Side-chain replacements in a minibinder against a Streptomyces DUF6545 protein

The target was a DUF6545 domain-containing protein from Streptomyces.

Target sequence: MWTGISSPPTCPHRSSCSPASPPPSASPSPGSRPPAVDNLRAWRRYRLLKPLCAELQTLRAPTEGIIRWWDPPVVRLARQEIAIWDGVLACSPYLDDQVRMTAYAEAVASLAADGTSSVRSPHQATVVAEAAMLAAARMQVSHDAGAEVPARAGTLESISEPHLMVLLSRALSSSPIVAQARQAAARMATSHD

Starting binder: MVKELLLLLFKEWVERITKRLYKYVDNRPDFSDLFKLAEKDPRAAFREAYKRAFEIVRRRRRR

Predicted complex (target, then binder):
């Protein structure tokens, strides 16, 4: 028994051996994925980030470039991620750590009560808390009318990690804890008008 | 082709964000070192530039 893997010259001649190319010169590096696979991954991520992009939609630069229908999926995703980052930056002065801590406690309690939950990710409560903080900040930004800056600045760590950004986007659209934080912030913004 | 488009997006983004950040800092934010990174890996350059921009805004809030 050897570690010879592809070594088996028992590979029949019907193998899909490429006929024309020498060992792909400067092939896009070992482990490089085909372009179609990269496009599928970009398209999937683009769809998963739509809730996050929509949450921040009105905070983008007034002259945001339109997404051209012929852009490759990777470029379309990059434009979307830029729009997300621009929106998060606009929310940054209003990120309130008190909102994050309250939502975190609620998320932890919810996970504990659901003892049959299949996954207890250490990121799940953190992401929900940060999503709630972001959603509340988003409501404060839309009231340009002097919403008070929170005494305790919050941090948004999930936005820096590509995987966590997707989870953040999902929490914005699906978490009742986030929805409650959004509603509470909206009531505060309206009462200050 | 894709890489060139991403590099263009990065350059445009840097111009926009620099204008935004002037209200938060006393001096012009410096992203010039990221342009070499952007030629190799534009998405990594975006992430790093965003991290710096976010930190600048956060530091001003503590005042």
């Amino acid at each position: 028994m050897w570690t010879g893997i592809s070594s088996p010259p028992t590979c029949p001649h019907r193998s899909s051996c490429s006929p024309a190319s020498p060992p792909p010169s400067a092939s896009p590096s070992p482990g490089s994925r085909p372009p179609a696979v990269d496009n599928l991954r970009a398209w999937r991520r683009y769809r998963l980030l739509k809730p996050l992009c929509a949450e921040l939609q009105t905070l983008r630069a007034p002259t945001e470039g339109i997404i051209r229908w012929w852009d490759p999926p990777v470029v379309r995703l990059a434009r979307q991620e830029i729009a997300i980052w621009d929106g998060v930056l606009a929310c940054s002065p209003y990120l309130d750590d008190q909102v994050r801590m309250t939502a975190y406690a609620e998320a932890v309690a919810s996970l504990a009560a659901d003892g049959t939950s299949s996954v207890r990710s250490p990121h799940q409560a953190t992401v929900v808390a940060e999503a709630a903080m972001l959603a509340a900040a988003r409501m404060q930004v839309s009231h340009d009318a002097g919403a008070e800056v929170p005494a305790r600045a919050g941090t948004l760590e999930s936005i820096s990690e590509p995987h966590l950004m997707v989870l953040l986007s999902r929490a914005l659209s699906s978490s009742p804890i986030v929805a409650q934080a959004r509603q509470a912030a909206a009531r505060m913004a309206t009462s200050h008008d | 082709m894709v890489k060139e488009l991403l590099l263009l997006l990065f350059k445009e983004w840097v111009e926009r964000i620099t204008k935004r950040l002037y209200k938060y800092v006393d001096n012009r934010p410096d992203f010039s070192d990221l342009f070499k990174l952007a030629e190799k890996d534009p998405r990594a350059a975006f992430r790093e530039a965003y991290k710096r921009a976010f930190e600048i805004v956060r530091r001003r809030r503590r005042r």

All structures and binding outcomes described here were computed, and none came from an assay.

In trial 1, predicted binding strength for p.Arg20Leu/p.Phe46Trp seemed level with the starting design. In binder helix 1, Leu20 gave up the arginine's hydrogen bond to the backbone of target Asp86. In helix 3, Trp46 still lay against target Ile82 and Trp85 and also reached Ala78. The changes may have offset each other, and neither was kept.

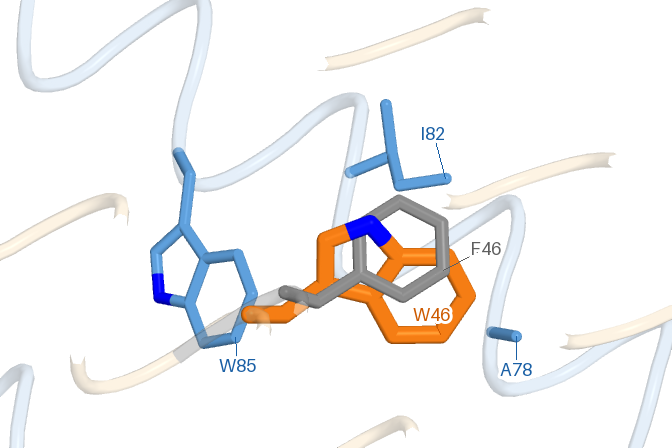
Binder p.Phe46Trp near target Ala78, Ile82 and Trp85, with the old side chain gray, the new one orange and target residues blue. Each close-up shows one of several predicted models, with close polar atoms joined by dashes; some don't hold up in repeat predictions, and the text doesn't count them.

Trial 2, p.Trp13Leu/p.Tyr50Leu, had an unfavorable predicted effect on binding. Leu13 in helix 1 still touched target Ile82 but could not repeat the tryptophan's hydrogen bond to Asp86. In helix 3, Tyr50 had spanned target Trp85, Val88 and Ile159, whereas Leu50 met only Trp85.

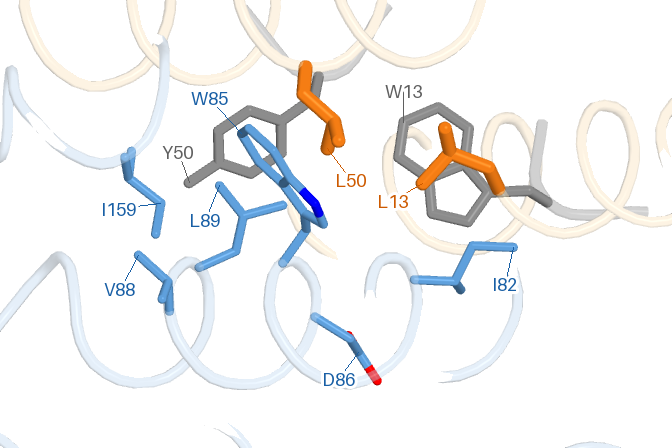
Binder p.Trp13Leu/p.Tyr50Leu near target Ile82, Trp85, Asp86, Val88 and Ile159.

The predicted affinity of p.Phe46Val/p.Tyr50Val in trial 3 was compromised. Both valines touched only target Trp85, so position 46 lost target Ile82 and position 50 lost Val88 and Ile159. The short side chains probably left this hydrophobic surface poorly covered.

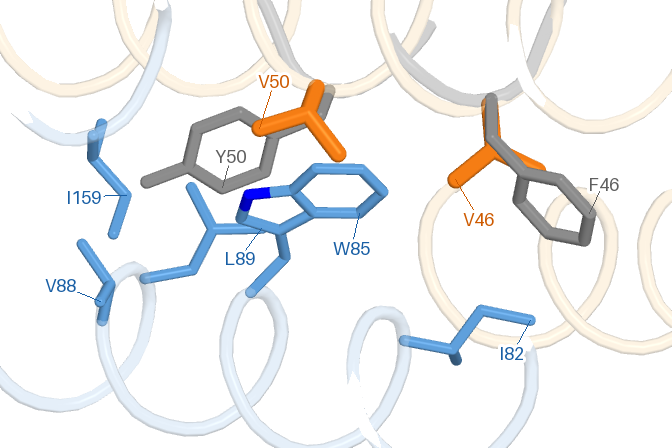
Binder p.Phe46Val/p.Tyr50Val near target Ile82, Trp85, Val88 and Ile159.

In trial 4, modelled binding for p.Leu6Ala/p.Leu9Met seemed weaker than for the running best. In helix 1, Met9 preserved the packing against target Arg79 and Ile82, but Ala6 lost the leucine's light contact with Val74, Val75 and Ala78. Binder Arg47 also left target Trp85.

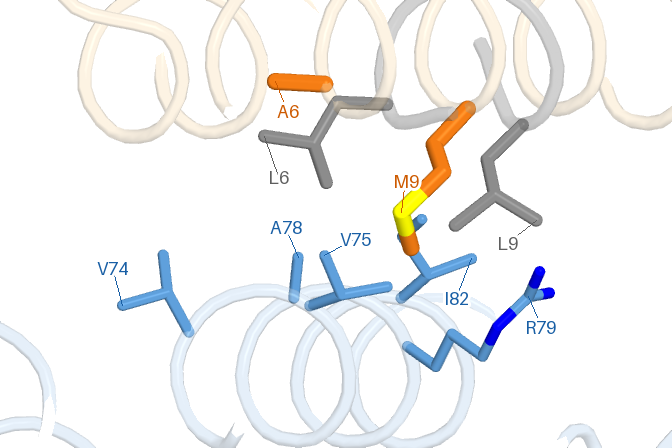
Binder p.Leu6Ala/p.Leu9Met near target Val74, Val75, Ala78, Arg79 and Ile82.

Trial 5, p.Leu5Met/p.Trp13Ser, was predicted to favor binding and became the running best. Met5 in helix 1 rested on target Val75 as leucine had. Ser13 only grazed target Ile82 and lost the hydrogen bond to Asp86, while binder Arg16 traded its salt bridge to Asp86 for packing. Binder Tyr50 left target Val88 and gained Ile82 and Asp86. Removing the bulky tryptophan may have let the tyrosine settle there, although neither replacement was tested alone.

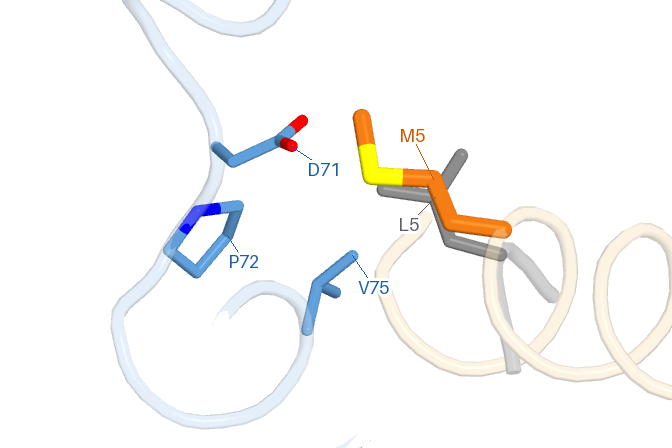
Binder p.Leu5Met near target Asp71, Pro72 and Val75.

The computed affinity of p.Arg43Asn/p.Tyr50Ile in trial 6 was severely compromised. In helix 3, neutral Asn43 lost the arginine's salt bridge to target Glu81. Ile50 retained only target Trp85, where tyrosine had also covered Ile82, Asp86 and Leu89. Both the charge pairing and the broad ring may have mattered.

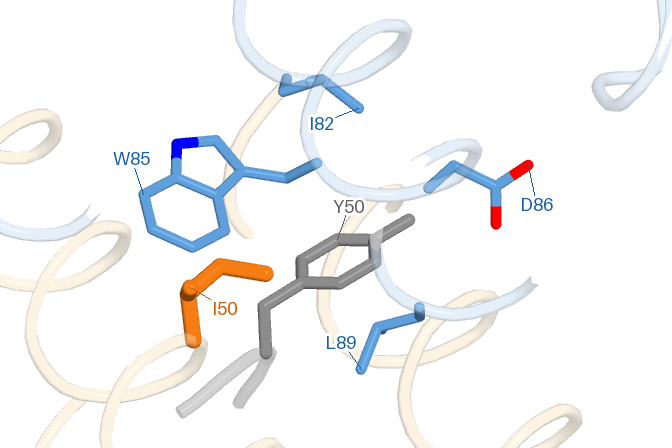
Binder p.Tyr50Ile near target Ile82, Trp85, Asp86 and Leu89.

In trial 7, predicted binding for p.Val25Pro/p.Arg47Tyr/p.Arg58Lys seemed stronger than for the running best, and all three were carried forward. Position 25, in a binder loop, made no lasting target contact before or after. In helix 3, Tyr47 kept target Trp85, added Pro162 and hydrogen-bonded to Arg45 and Glu81. Lys58 stayed against target Thr155 and gained a salt bridge to Glu157. Binder Arg16 regained its salt bridge to target Asp86 as binder Arg20 lost one. The gain could not be assigned to a single replacement.

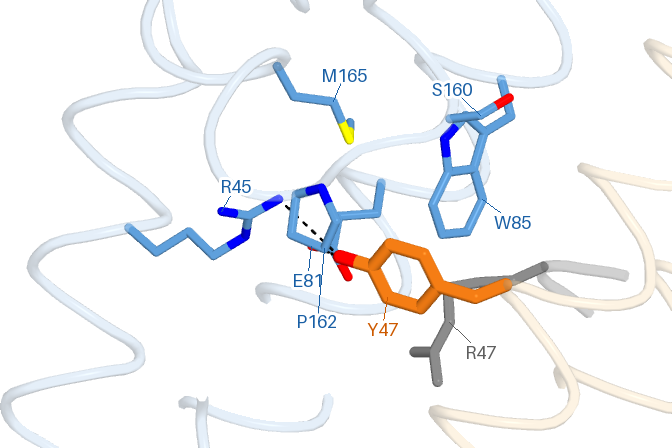
Binder p.Arg47Tyr near target Arg45, Glu81, Trp85 and Pro162.

Trial 8, p.Met5Glu/p.Tyr47Arg, had a neutral predicted effect and was not adopted. Glu5 kept target Val75 and exchanged contact with Pro72 for salt bridges to Arg68 and Arg79. Arg47 held only target Trp85, losing the tyrosine's hydrogen bonds and its contact with Pro162. The new charge pairs may have compensated for that loss.

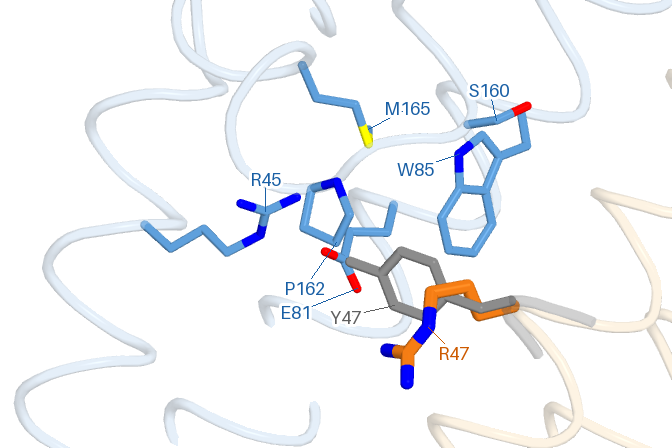
Binder p.Tyr47Arg near target Arg45, Glu81, Trp85 and Pro162.

The predicted affinity of p.Leu6Ala/p.Phe46Tyr in trial 9 was greatly reduced. Ala6 lost the leucine's packing on target Val75. Tyr46 kept target Ile82 and reached Ala78 but left Trp85. Its hydroxyl may have suited this nonpolar patch poorly, though the shortened side chain at position 6, shared with trial 4, could also have contributed.

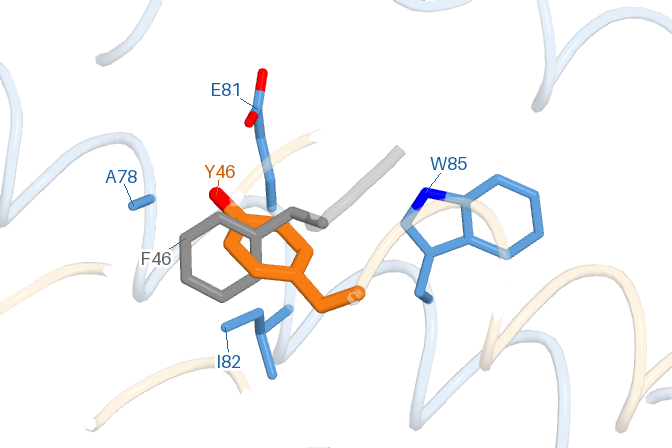
Binder p.Phe46Tyr near target Ala78, Glu81, Ile82 and Trp85.

In trial 10, modelled binding for p.Met5Leu/p.Tyr50Glu seemed far weaker than for the running best. Leu5 kept target Val75 but lost Pro72. Tyr50 had packed against target Trp85, Asp86 and Leu89 and hydrogen-bonded to Asp86. Glu50 kept only the Trp85 packing and placed a negative charge beside Asp86, making repulsion a likely contributor.

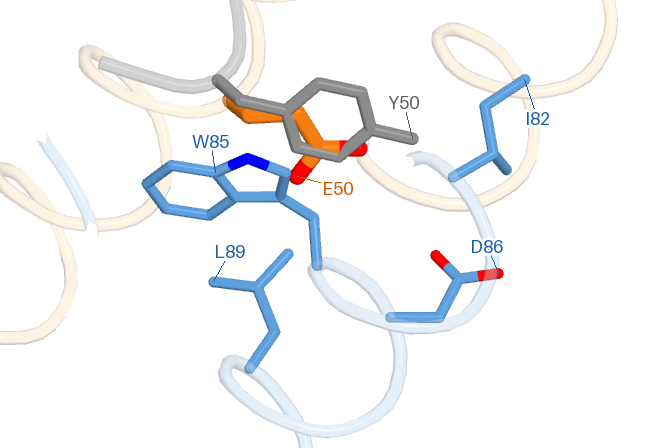
Binder p.Tyr50Glu near target Ile82, Trp85, Asp86 and Leu89.

Trial 11, p.Arg16Tyr/p.Arg20Ile/p.Arg43Met, was predicted to be strongly unfavorable for binding. In helix 1, Tyr16 touched target Asp86 without the former salt bridge, and Ile20 lost the arginine's contact with Leu89. Met43 gave up the salt bridge to target Glu81. Binder Tyr47 also lost its hydrogen bonds, and binder Lys58 its salt bridge. Leaving several target carboxylates without partners probably explained much of the decline.

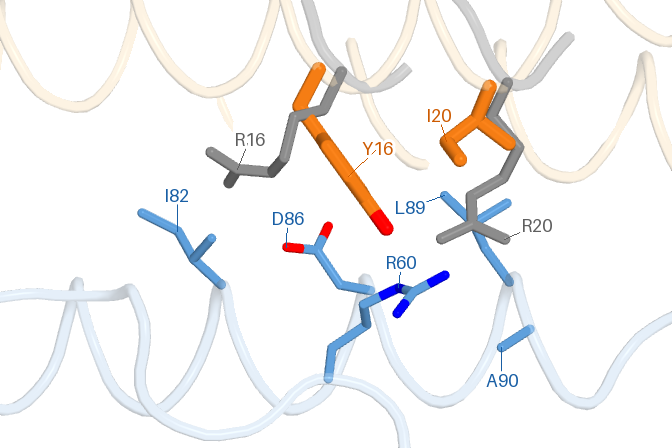
Binder p.Arg16Tyr/p.Arg20Ile near target Arg60, Asp86, Leu89 and Ala90.

The computed affinity of p.Val2Thr/p.Phe46Ile in trial 12 was improved, and this variant became the running best. At the start of helix 1, Thr2 only brushed target Pro72 and Val75, where valine had packed on Pro72. Ile46 preserved the phenylalanine's contacts with target Ile82 and Trp85, so a ring was apparently unnecessary. Binder Tyr47 switched its hydrogen bonding from target Arg45 and Glu81 to the Ser160 backbone. These contacts did not clearly account for the gain.

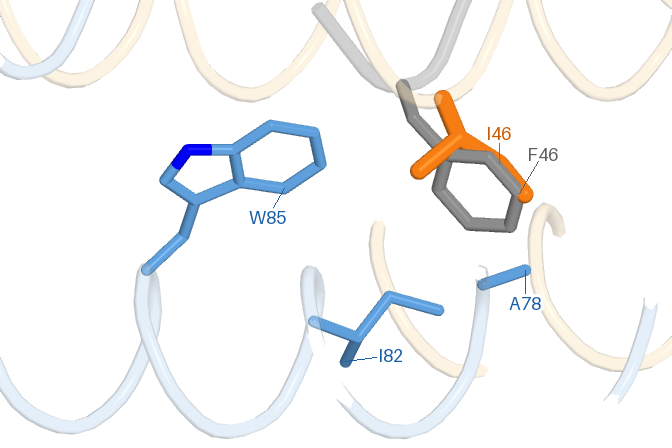
Binder p.Phe46Ile near target Ala78, Ile82 and Trp85.

In trial 13, predicted binding for p.Met1Ser/p.Tyr47Arg seemed level with the running best, which was retained. Neither residue at the binder's N-terminus made steady target contact. Arg47 kept target Trp85 but lost Pro162 and the hydrogen bond to Ser160, suggesting that these extra contacts contributed little.

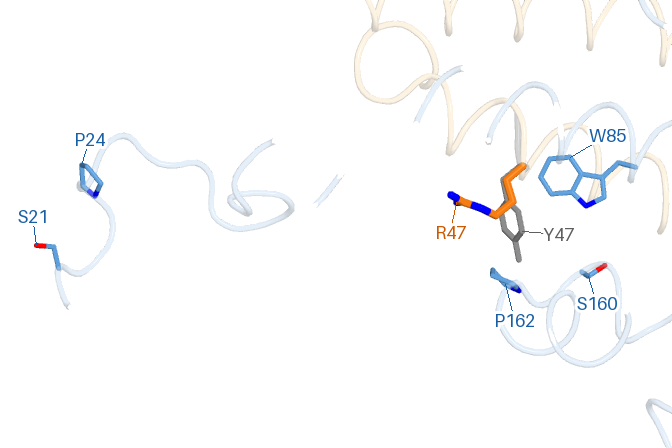
Binder p.Tyr47Arg near target Trp85, Ser160 and Pro162.

Trial 14, p.Arg43Met/p.Tyr47Arg, was neutral for predicted binding and was not kept. Met43 packed against target Ala78 and Glu81. Arg47 gave up the tyrosine's contacts but took over both the salt bridge to target Glu81 and the proximity to positively charged Arg45. The charge pairing could apparently come from either of these neighboring helical turns.

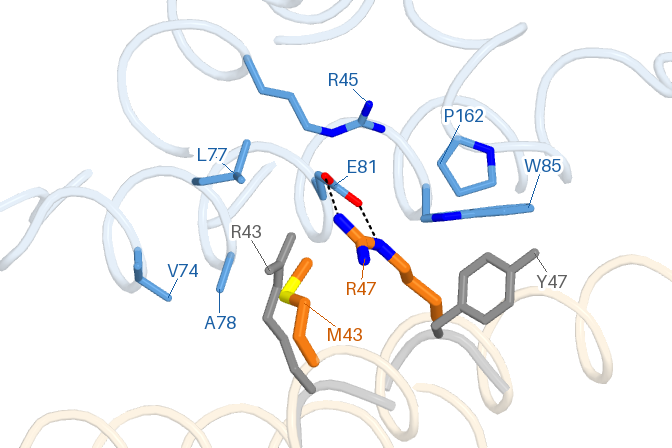
Binder p.Arg43Met/p.Tyr47Arg near target Arg45, Ala78, Glu81 and Trp85.

The predicted affinity of p.Met1Ser/p.Arg43Met/p.Tyr47Arg in trial 15 was essentially unaltered, and the running best stood. Ser1 again made no lasting contact, and Met43 lay against target Ala78 and Trp85. Arg47 touched target Trp85 and once more supplied the salt bridge to Glu81, supporting the same interpretation.

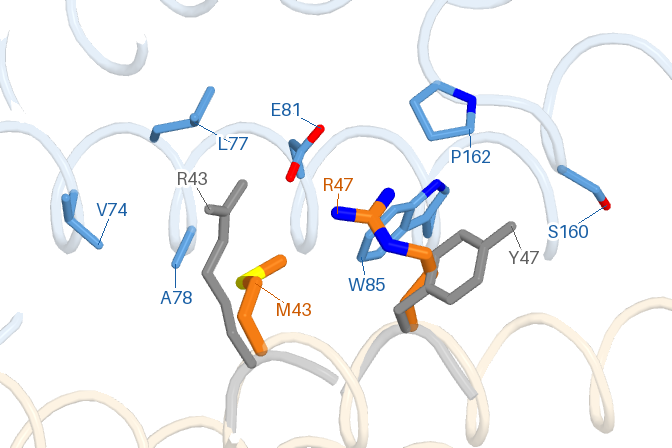
Binder p.Arg43Met/p.Tyr47Arg near target Ala78, Glu81 and Trp85.

In trial 16, modelled binding for p.Arg16Pro/p.Tyr50Trp seemed far weaker than for the running best. Pro16 lost the salt bridge to target Asp86, although binder Arg20 formed one, and proline may also have distorted helix 1. Trp50 touched target Trp85 and Asp86 but lost Ile82, Leu89 and the hydrogen bond to Asp86. The larger ring thus did not reproduce the tyrosine's fit.

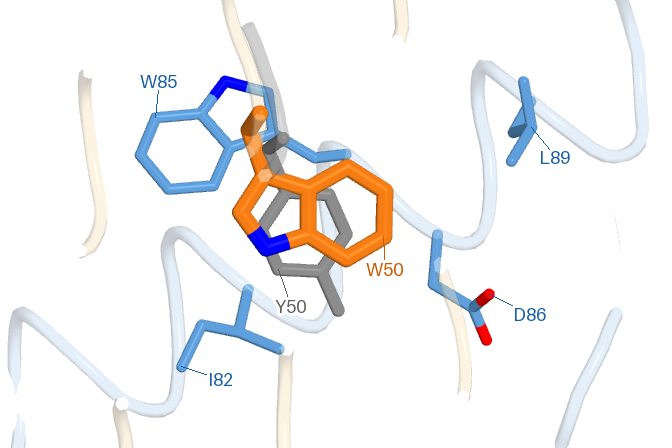
Binder p.Arg16Pro/p.Tyr50Trp near target Ile82, Trp85, Asp86 and Leu89.

The best design overall came from trial 12 and carried p.Val2Thr/p.Leu5Met/p.Trp13Ser/p.Val25Pro/p.Phe46Ile/p.Arg47Tyr/p.Arg58Lys. It was predicted to bind far better than the starting design, with a confidently modelled interface.

Final binder: MTKEMLLLLFKESVERITKRLYKYPDNRPDFSDLFKLAEKDPRAAIYEAYKRAFEIVKRRRRR

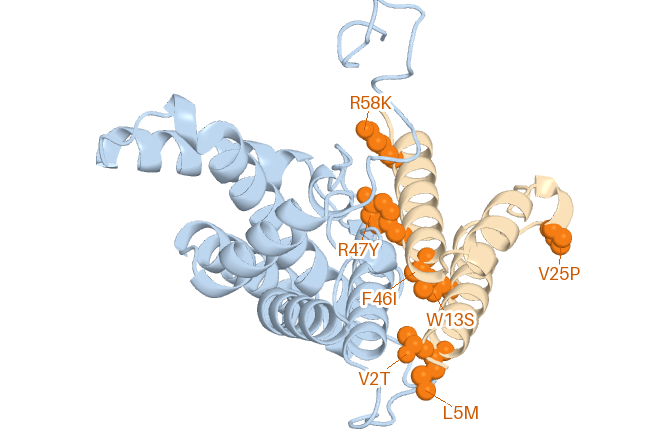
The final complex, with the target pale blue, the binder pale orange and side chains that differ from the start shown as orange spheres.

Overall, the predictions favored hydrophobic cover of target Val75, Ile82, Trp85 and Leu89, flanked by positive charges. On binder helix 3, they favored Tyr50, which spanned that surface and hydrogen-bonded to target Asp86, and a nonpolar residue at position 46 that reached both target Ile82 and Trp85. Binder Ala53 and Phe54 extended this cover and binder Arg61 hydrogen-bonded to the backbone of target Ser92 and Pro93, though none was varied. On binder helix 1, the best model had Met5, Leu6 and Leu9 packed against the target and a small serine at position 13.

The favored charge pairs were binder Arg16 with target Asp86, a binder arginine at 43 or 47 with target Glu81, and possibly binder Lys58 with target Glu157. Binder positions 1, 5 and 47 tolerated some variation. The predictions disfavored every variant that replaced binder Tyr50, Arg16 or Leu6, or put valine or tyrosine at position 46. Because replacements were always made in combination, these preferences for individual positions remained inferences.